The target is the MarR family winged helix-turn-helix transcriptional regulator from Roseomonas.

Target sequence: MSVPTTAAQQGLGAALRKLHRTYIRRLQAQLAEHGLSVAQYLHLRALWEEAGLTQNEVSARLGIEKASSTAVLEALERDGLINRVRDARDRRNVRVYLSDAGENLRGTVMPFAQQVATQASHGLTEADLDAFFRTIDWMLSNLLAVEKDAEKGRLGPGTRSY

Starting binder, a minibinder: NKPYVEYFLVMLSKVKYDYREVSKVKKFSKKEEKYFKDFFKYFKKLYKKLKKANKEEREKVLDKFSDAIDYFYMLLEEGDEEAYYKMKRLAKQ

Modelled complex:
């Protein structure tokens, strides 16, 4: 497809943020029907993906302020869904682990998340979704390569094979 | 409104995080600092409205919040000063 790419590139960040924000707002609506907070879900989601993250790693992964994340983690611990354990090797670090209840909640909550994915996908084909995920993966690869080259003082995609 | 207030606070926390991260690598002009200060004042106003909102008011506040976030990132990431005036018009509705 021949593209005067300037207009499409100008809107990329805004489009991604709006989609994400709208998705999360929709997810909140689903979770609210079941008495769940989206803030709690986002934290649990990170822990379902990787056990033993530090509190700082959780807040950084979610891109939120540490104090906000700590408050949510304290509530989750109070509810018996996680355990916070001070790192024996570095007492400045608190690591977060799912309890059995927190792990088991995955099966209860994930269907609600899937409903939002179904709603967002309405009218799209499998080919549309495949193309979308390939595009996302390609963009992630480009941005990660740029970060790696910036750390080494090299410019981004000069290492990329076309 | 508690779940929606929690949603609002998570999203505002992301906005503040991103502002801080950009501030580490970019020096804002005095004009830009004023614009960002006014954005955060507007977010605070929306937060107060959200806590008191009924269902219809809640949706209007959340829509304005979504738009204001878009304008915030237009300024933060693109330097688009028109975003500030879009936020001011939104705040007057």
């Amino acid at each position: 497809m021949s593209v005067p790419t300037t207009a499409a590139q100008q809107g990329l960040g805004a489009a991604l943020r709006k989609l994400h924000r709208t998705y999360i707002r929709r997810l909140q609506a689903q979770l609210a029907e079941h008495g769940l907070s989206v803030a709690q879900y986002l934290h649990l989601r990170a822990l379902w993906e990787e056990a033993g993250l530090t509190q700082n790693e959780v807040s950084a992964r979610l891109g939120i302020e540490k104090a906000s994340s700590t408050a949510v983690l304290e509530a989750l611990e109070r509810d018996g869904l996680i355990n916070r354990v001070r790192d024996a090797r570095d007492r400045r670090n608190v690591r977060v682990y799912l309890s059995d209840a927190g792990e088991n909640l995955r099966g209860t909550v994930m269907p609600f998340a899937q409903q939002v994915a179904t709603q967002a996908s309405h009218g799209l084909t499998e080919a549309d979704l495949d193309a979308f995920f390939r595009t996302i993966d390609w963009m992630l690869s480009n941005l990660l390569a740029v970060e790696k080259d910036a750390e080494k003082g090299r410019l981004g995609p000069g290492t990329r094979s076309y | 409104n508690k779940p929606y207030v929690e949603y609002f606070l998570v999203m505002l926390s992301k906005v503040k995080y991103d502002y801080r991260e950009v501030s580490k690598v970019k020096k804002f002009s005095k004009k830009e600092e004023k614009y960002f200060k006014d954005f955060f004042k507007y977010f605070k106003k929306l937060y107060k409205k959200l806590k008191k909102a009924n269902k219809e008011e809640r949706e209007k506040v959340l829509d304005k919040f979504s738009d204001a976030i878009d304008y915030f990132y237009m300024l933060l990431e693109e330097g688009d000063e028109e975003a500030y005036y879009k936020m001011k018009r939104l705040a007057k509705q």

Every structure and every outcome below is computed, not measured, and any of them may be wrong.

## Y4W

Y4 sits near the start of the binder's first helix, where its ring rests on the target's Q28. The edit replaces tyrosine with tryptophan, a larger aromatic.

Honestly, the Y4W variant looks like an improvement in predicted binding, and it becomes the running best. W4 now covers R25, Q28, A29 and A32 of the target. The likely reason is size: the broader ring system buries more of this helical surface than tyrosine does.

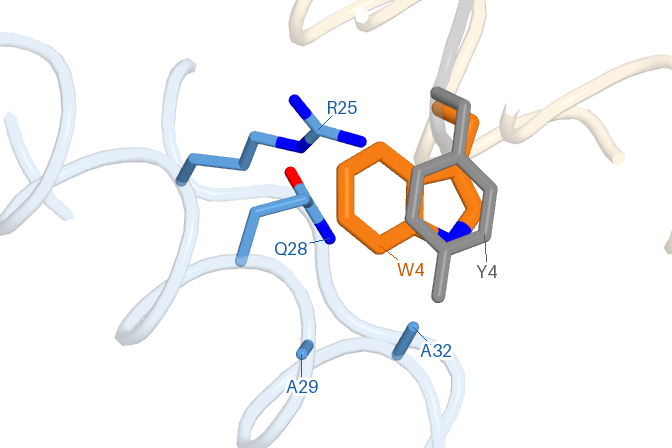
The Y4W edit beside target residues R25, Q28, A29 and A32, with the old side chain in gray, the new one in orange and the target's residues in blue. Dashes in these pictures mark polar contacts in a single prediction; the discussion ignores those that don't recur across predictions.

## D70E

D70 lies on the binder's third helix and forms a salt bridge with the target's R21. The edit to glutamate keeps the negative charge and lengthens the side chain by one carbon.

Following D70E, the target is expected to be bound about as well as by the running best, which stays in place. E70 bridges both R17 and R21 in the model. The contacts alone would suggest a gain, so they don't explain the level result.

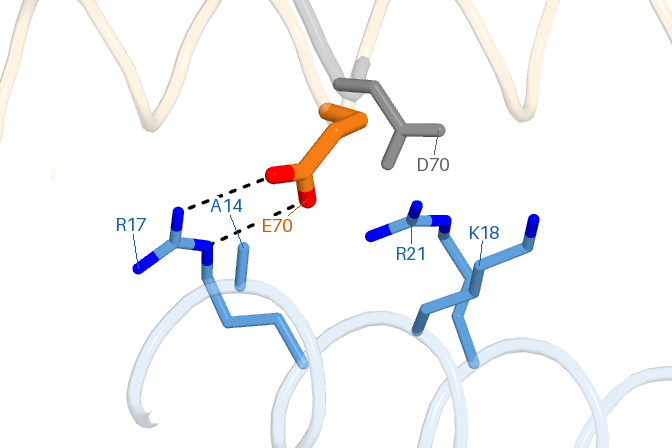
The D70E edit beside target residues A14, R17, K18 and R21.

## P3H + E6S

Both positions are on helix 1. P3 packs against the target's A32 and S37, while E6 hydrogen-bonds to S37 and packs against it. The variant puts histidine at 3 and serine at 6.

Predicted binding for P3H + E6S against the target: likely about equal to that of the running best, which is kept. H3 reaches A32, G35 and L36, but the short S6 makes only slight contact with S37 and A39, and W4 loses its contact with A32. Perhaps the larger residue at 3 makes up for the smaller one at 6, though the pair can't be separated here.

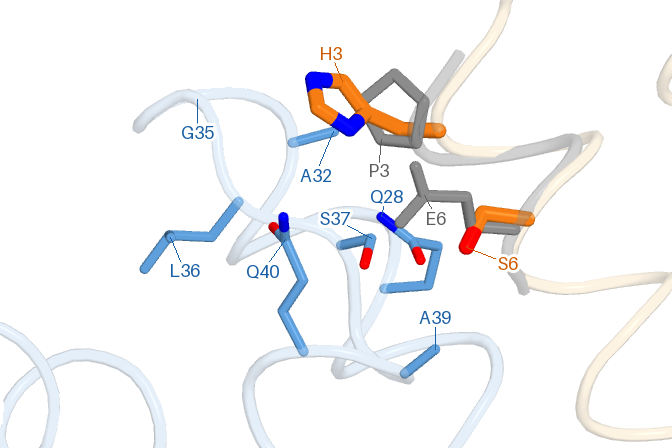
The P3H and E6S edits beside target residues Q28, A32, G35, L36, S37, A39 and Q40.

## I69Q

I69, on helix 3, packs against the target's R21. Glutamine is of similar size but polar.

Honestly, the I69Q variant looks like a wash in the predictions, and the running best is unchanged. Q69 packs against R21 just as I69 does. An arginine has both a nonpolar chain and a charged end, which may be why it accepts either neighbor.

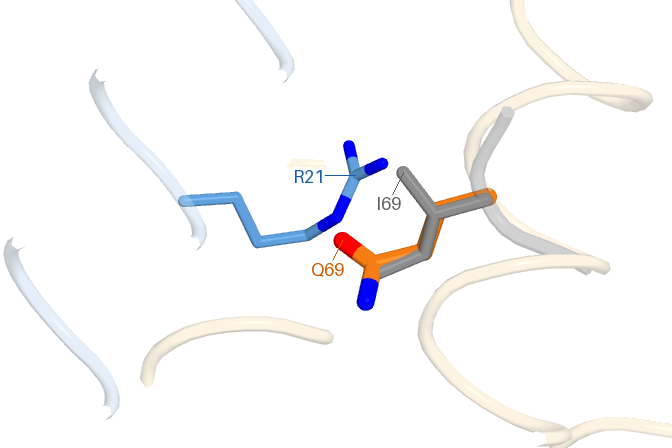
The I69Q edit beside target residue R21.

## L62H

L62 is on helix 3, where it makes only slight contact with the target's R25. The edit exchanges its nonpolar chain for histidine's polar ring.

Following L62H, the target is expected to be bound far worse than by the running best, so L62 stays. The model settles on no reliable placement for this variant, which leaves no new contacts to interpret. So slight a contact can't account for so large a predicted loss, and the cause remains open.

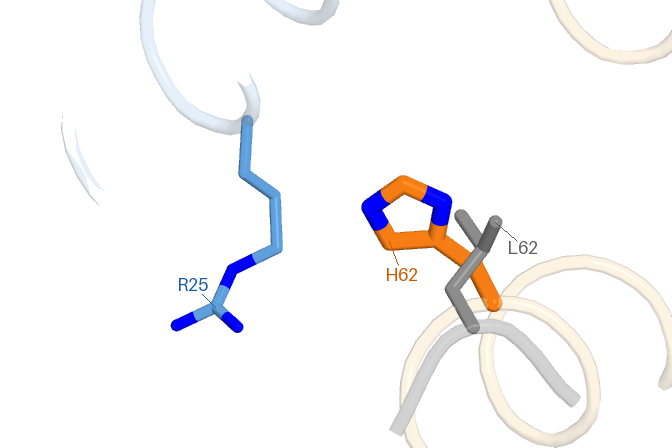
The L62H edit beside target residue R25.

## D70Y

The running best still has D70, with its salt bridge to the target's R21. Tyrosine brings a large aromatic ring and no negative charge.

Predicted binding for D70Y against the target: likely far worse than that of the running best, which is retained. Again the computed placement is too uncertain to read contacts from. A plausible reason is the lost charge opposite R21, since glutamate, which keeps that charge, holds level at this position.

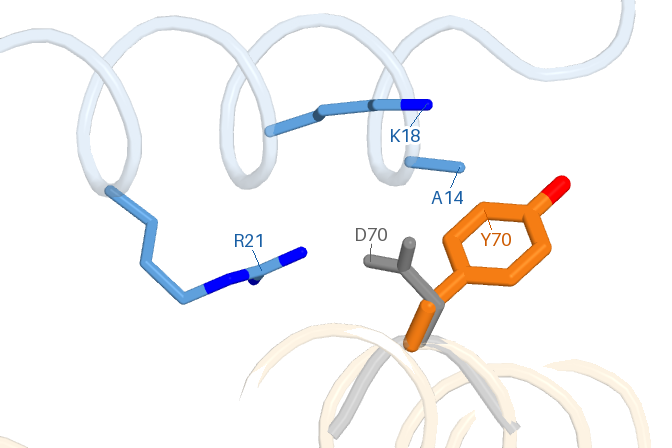
The D70Y edit beside target residues A14, K18 and R21, with the variant laid onto the earlier design's pose.

## S13M

S13, midway along the contacting part of helix 1, packs against the target's I64. Its side chain also hydrogen-bonds to the backbone of E65 and to S68. Methionine is longer and nonpolar.

Honestly, the S13M variant looks like a large step backward in predicted binding, and it is not carried forward. The model gives no dependable pose. Methionine's side chain can't replace serine's hydrogen bonds, and its bulk may not fit where a small residue sat.

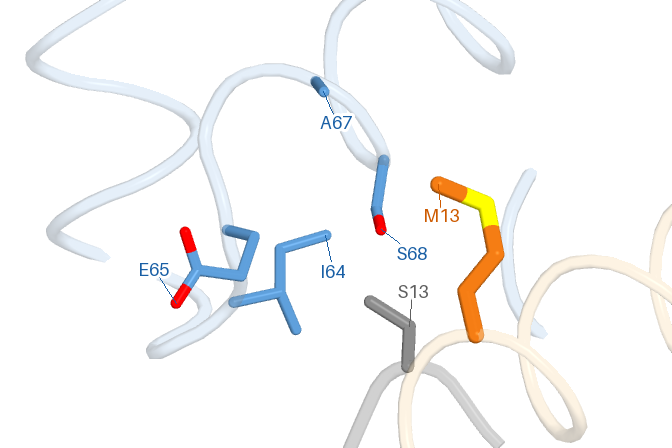
The S13M edit beside target residues I64, E65, A67 and S68.

## D63S + E77A

Two acidic residues on helix 3 change together. D63 forms a salt bridge with the target's R25, and E77 forms one with R17. Serine and alanine are both uncharged.

Following D63S + E77A, the target is expected to be bound far worse than by the running best, which stands. Neither new residue holds a steady contact with the target, and W4 loses R25, Q28 and A29. Removing two negative charges that face arginines probably weakens the interface, but this variant can't show how much each edit contributes.

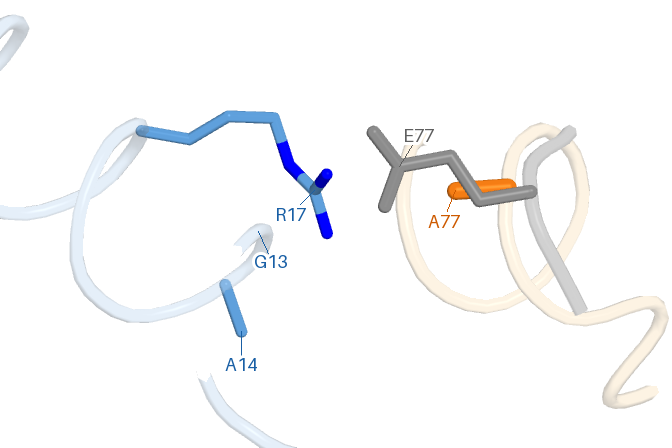
The E77A edit beside target residues G13, A14 and R17.

## D63A

Here D63 changes alone, from the aspartate that pairs with the target's R25 to a small, uncharged alanine.

Predicted binding for D63A against the target: likely far worse than that of the running best, which remains. A63 has no steady target contact, and the binder's E59 also loses its salt bridge with R25. The missing negative charge is the probable reason. Losing D63 is thus enough for a large predicted drop, while the share of E77A in the previous variant stays unknown.

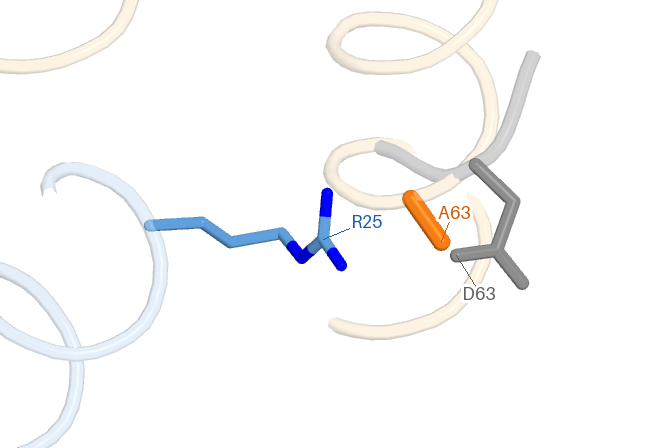
The D63A edit beside target residue R25.

## V10F + S66D

V10, on helix 1, packs against the target's A39 and I64. S66, on helix 3, hydrogen-bonds to R21. The variant places phenylalanine at 10 and aspartate at 66.

Honestly, the V10F + S66D variant looks like an improvement in predicted binding, and both edits enter the running best. F10 keeps A39 and I64 and adds L42. D66 forms salt bridges with R21 and R25, and the backbone of L62 gains a hydrogen bond to R25, while P3 loses S37. More nonpolar surface at one site and a new negative charge at the other may both help, but the two are not tested apart.

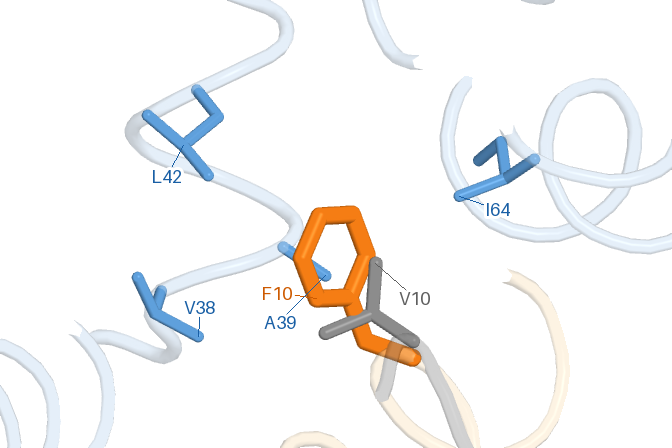
The V10F edit beside target residues V38, A39, L42 and I64.

## P3D + L62I

P3 packs against the target's A32, and the backbone of L62 hydrogen-bonds to R25. The variant changes them to aspartate and isoleucine.

Following P3D + L62I, the target is expected to be bound worse than by the running best, and neither edit is kept. D3 still packs against A32 and adds a backbone hydrogen bond to Q28. I62 packs against R25 without the backbone hydrogen bond, and E59 loses its salt bridge with R25. The weaker polar hold on R25 could be the reason, though the edits can't be judged separately.

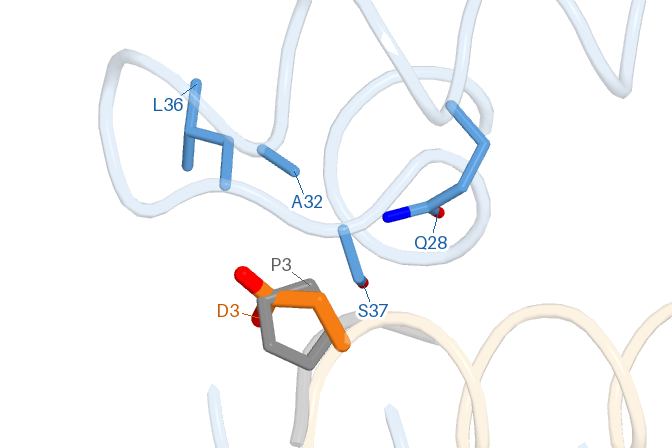
The P3D edit beside target residues Q28, A32, L36 and S37.

## Y17R + D63E

Y17, on helix 1, packs against the target's G63 and I64, and D63 bridges R25. Arginine replaces the aromatic ring with a long, positively charged chain, while glutamate keeps the acid of D63 on a longer one.

Predicted binding for Y17R + D63E against the target: likely worse than that of the running best, which stays. R17 of the binder still packs against G63 and I64. E63 makes only slight contact with R25, and D66 no longer packs against R21 or R25. The weakened pairing with R25 is a reasonable suspect, but a cost from Y17R can't be excluded.

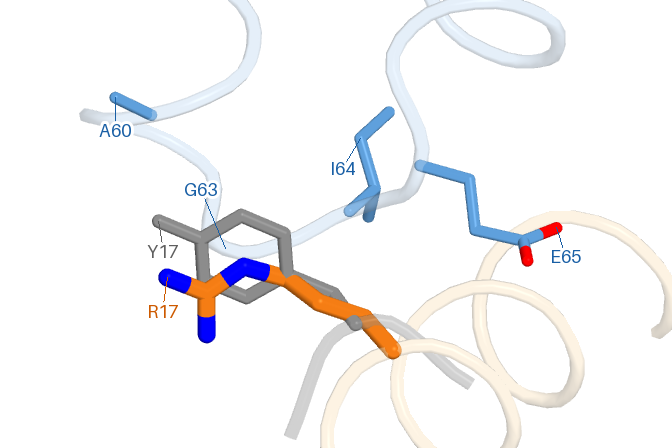
The Y17R edit beside target residues A60, G63, I64 and E65.

## M74Q

M74 is on helix 3 and has no steady contact with the target. Glutamine swaps its nonpolar chain for a polar one.

Honestly, the M74Q variant looks like a wash in the predictions, and M74 stays. Q74 makes at most a slight contact with the target's R17. With so little contact before or after, the edit probably has little to act on.

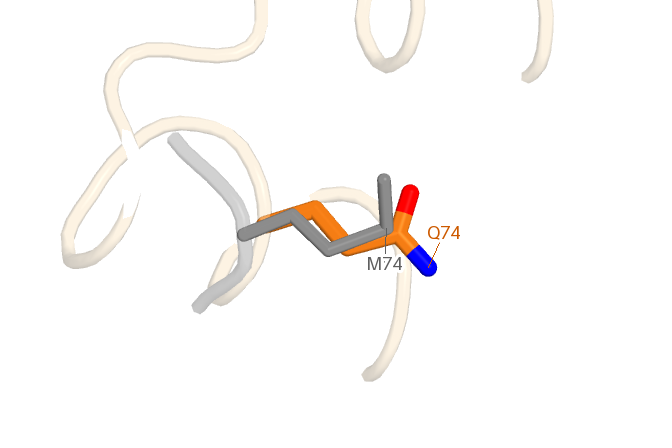
The M74Q edit, with no target residue close enough to be drawn.

## F10N

F10 packs against the target's A39, L42 and I64. Asparagine is smaller and polar.

Following F10N, the target is expected to be bound far worse than by the running best, so F10 is retained. N10 keeps only A39. Elsewhere R20 loses its salt bridge with E65, L62 its backbone hydrogen bond to R25, and D66 its packing on R25. A small polar side chain is likely a poor substitute for an aromatic ring against the nonpolar L42 and I64.

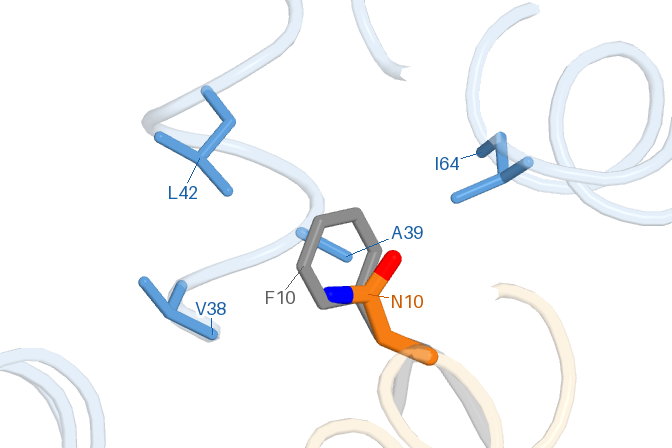
The F10N edit beside target residues V38, A39, L42 and I64.

## D70E, with F10 and D66 present

The edit from the second variant returns, now in a binder that carries F10 and D66. D70 again starts from a salt bridge with the target's R21.

Predicted binding for D70E against the target: likely better than that of the running best, whose place it takes. E70 bridges R17 and R21, and E78 gains a salt bridge with R17. D66 gives up its contacts with R21 and its packing on R25, but keeps its salt bridge with R25. The longer acid may share out the arginines more favorably here, though the contacts don't settle why the same edit made no difference earlier.

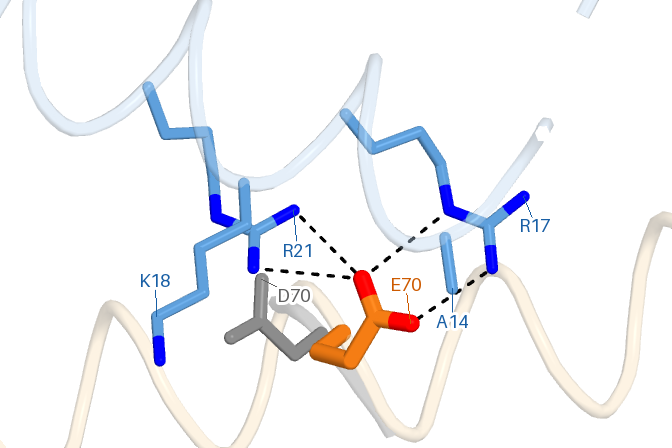
The D70E edit in the later background beside target residues A14, R17, K18 and R21.

## The final design

This last variant is the overall best, and its predicted binding is far better than that of the starting design. It carries Y4W, V10F, S66D and D70E.

Final binder: NKPWVEYFLFMLSKVKYDYREVSKVKKFSKKEEKYFKDFFKYFKKLYKKLKKANKEEREKVLDKFDDAIEYFYMLLEEGDEEAYYKMKRLAKQ

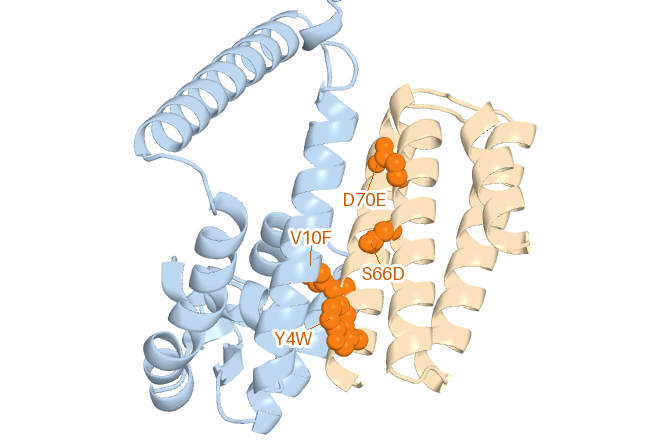
The whole final complex, with the target in pale blue, the binder in pale orange and the side chains that differ from the start as orange spheres.

## What this target wants from a binder

The predictions favor a binder with two different faces. Helix 1 lies over the target's nonpolar patches and nearby loop. There, position 4 favors a large aromatic, and position 10 favors a nonpolar side chain, with phenylalanine in the best design and asparagine strongly disfavored. Position 13 favors a small residue that can hydrogen-bond, and the one bulky nonpolar replacement fares badly.

Helix 3 faces the target's arginines R17, R21 and R25, and wants negative charge. Aspartate at 63 matters most clearly: alanine alone brings a large predicted loss, and even glutamate appears in a weaker variant, though alongside Y17R. Position 70 needs an acid, with glutamate favored once F10 and D66 are present. Aspartate at 66 belongs to an improved pair, so its own value is unproven. Leucine is best kept at 62: histidine is strongly disfavored, and isoleucine appears only in a weaker pair.

Positions 69 and 74 tolerate a polar swap, as do 3 and 6 when changed together to histidine and serine. What the predictions advise against is removing acids that face the arginines, putting polar groups against L42 and I64, and crowding the site of S13.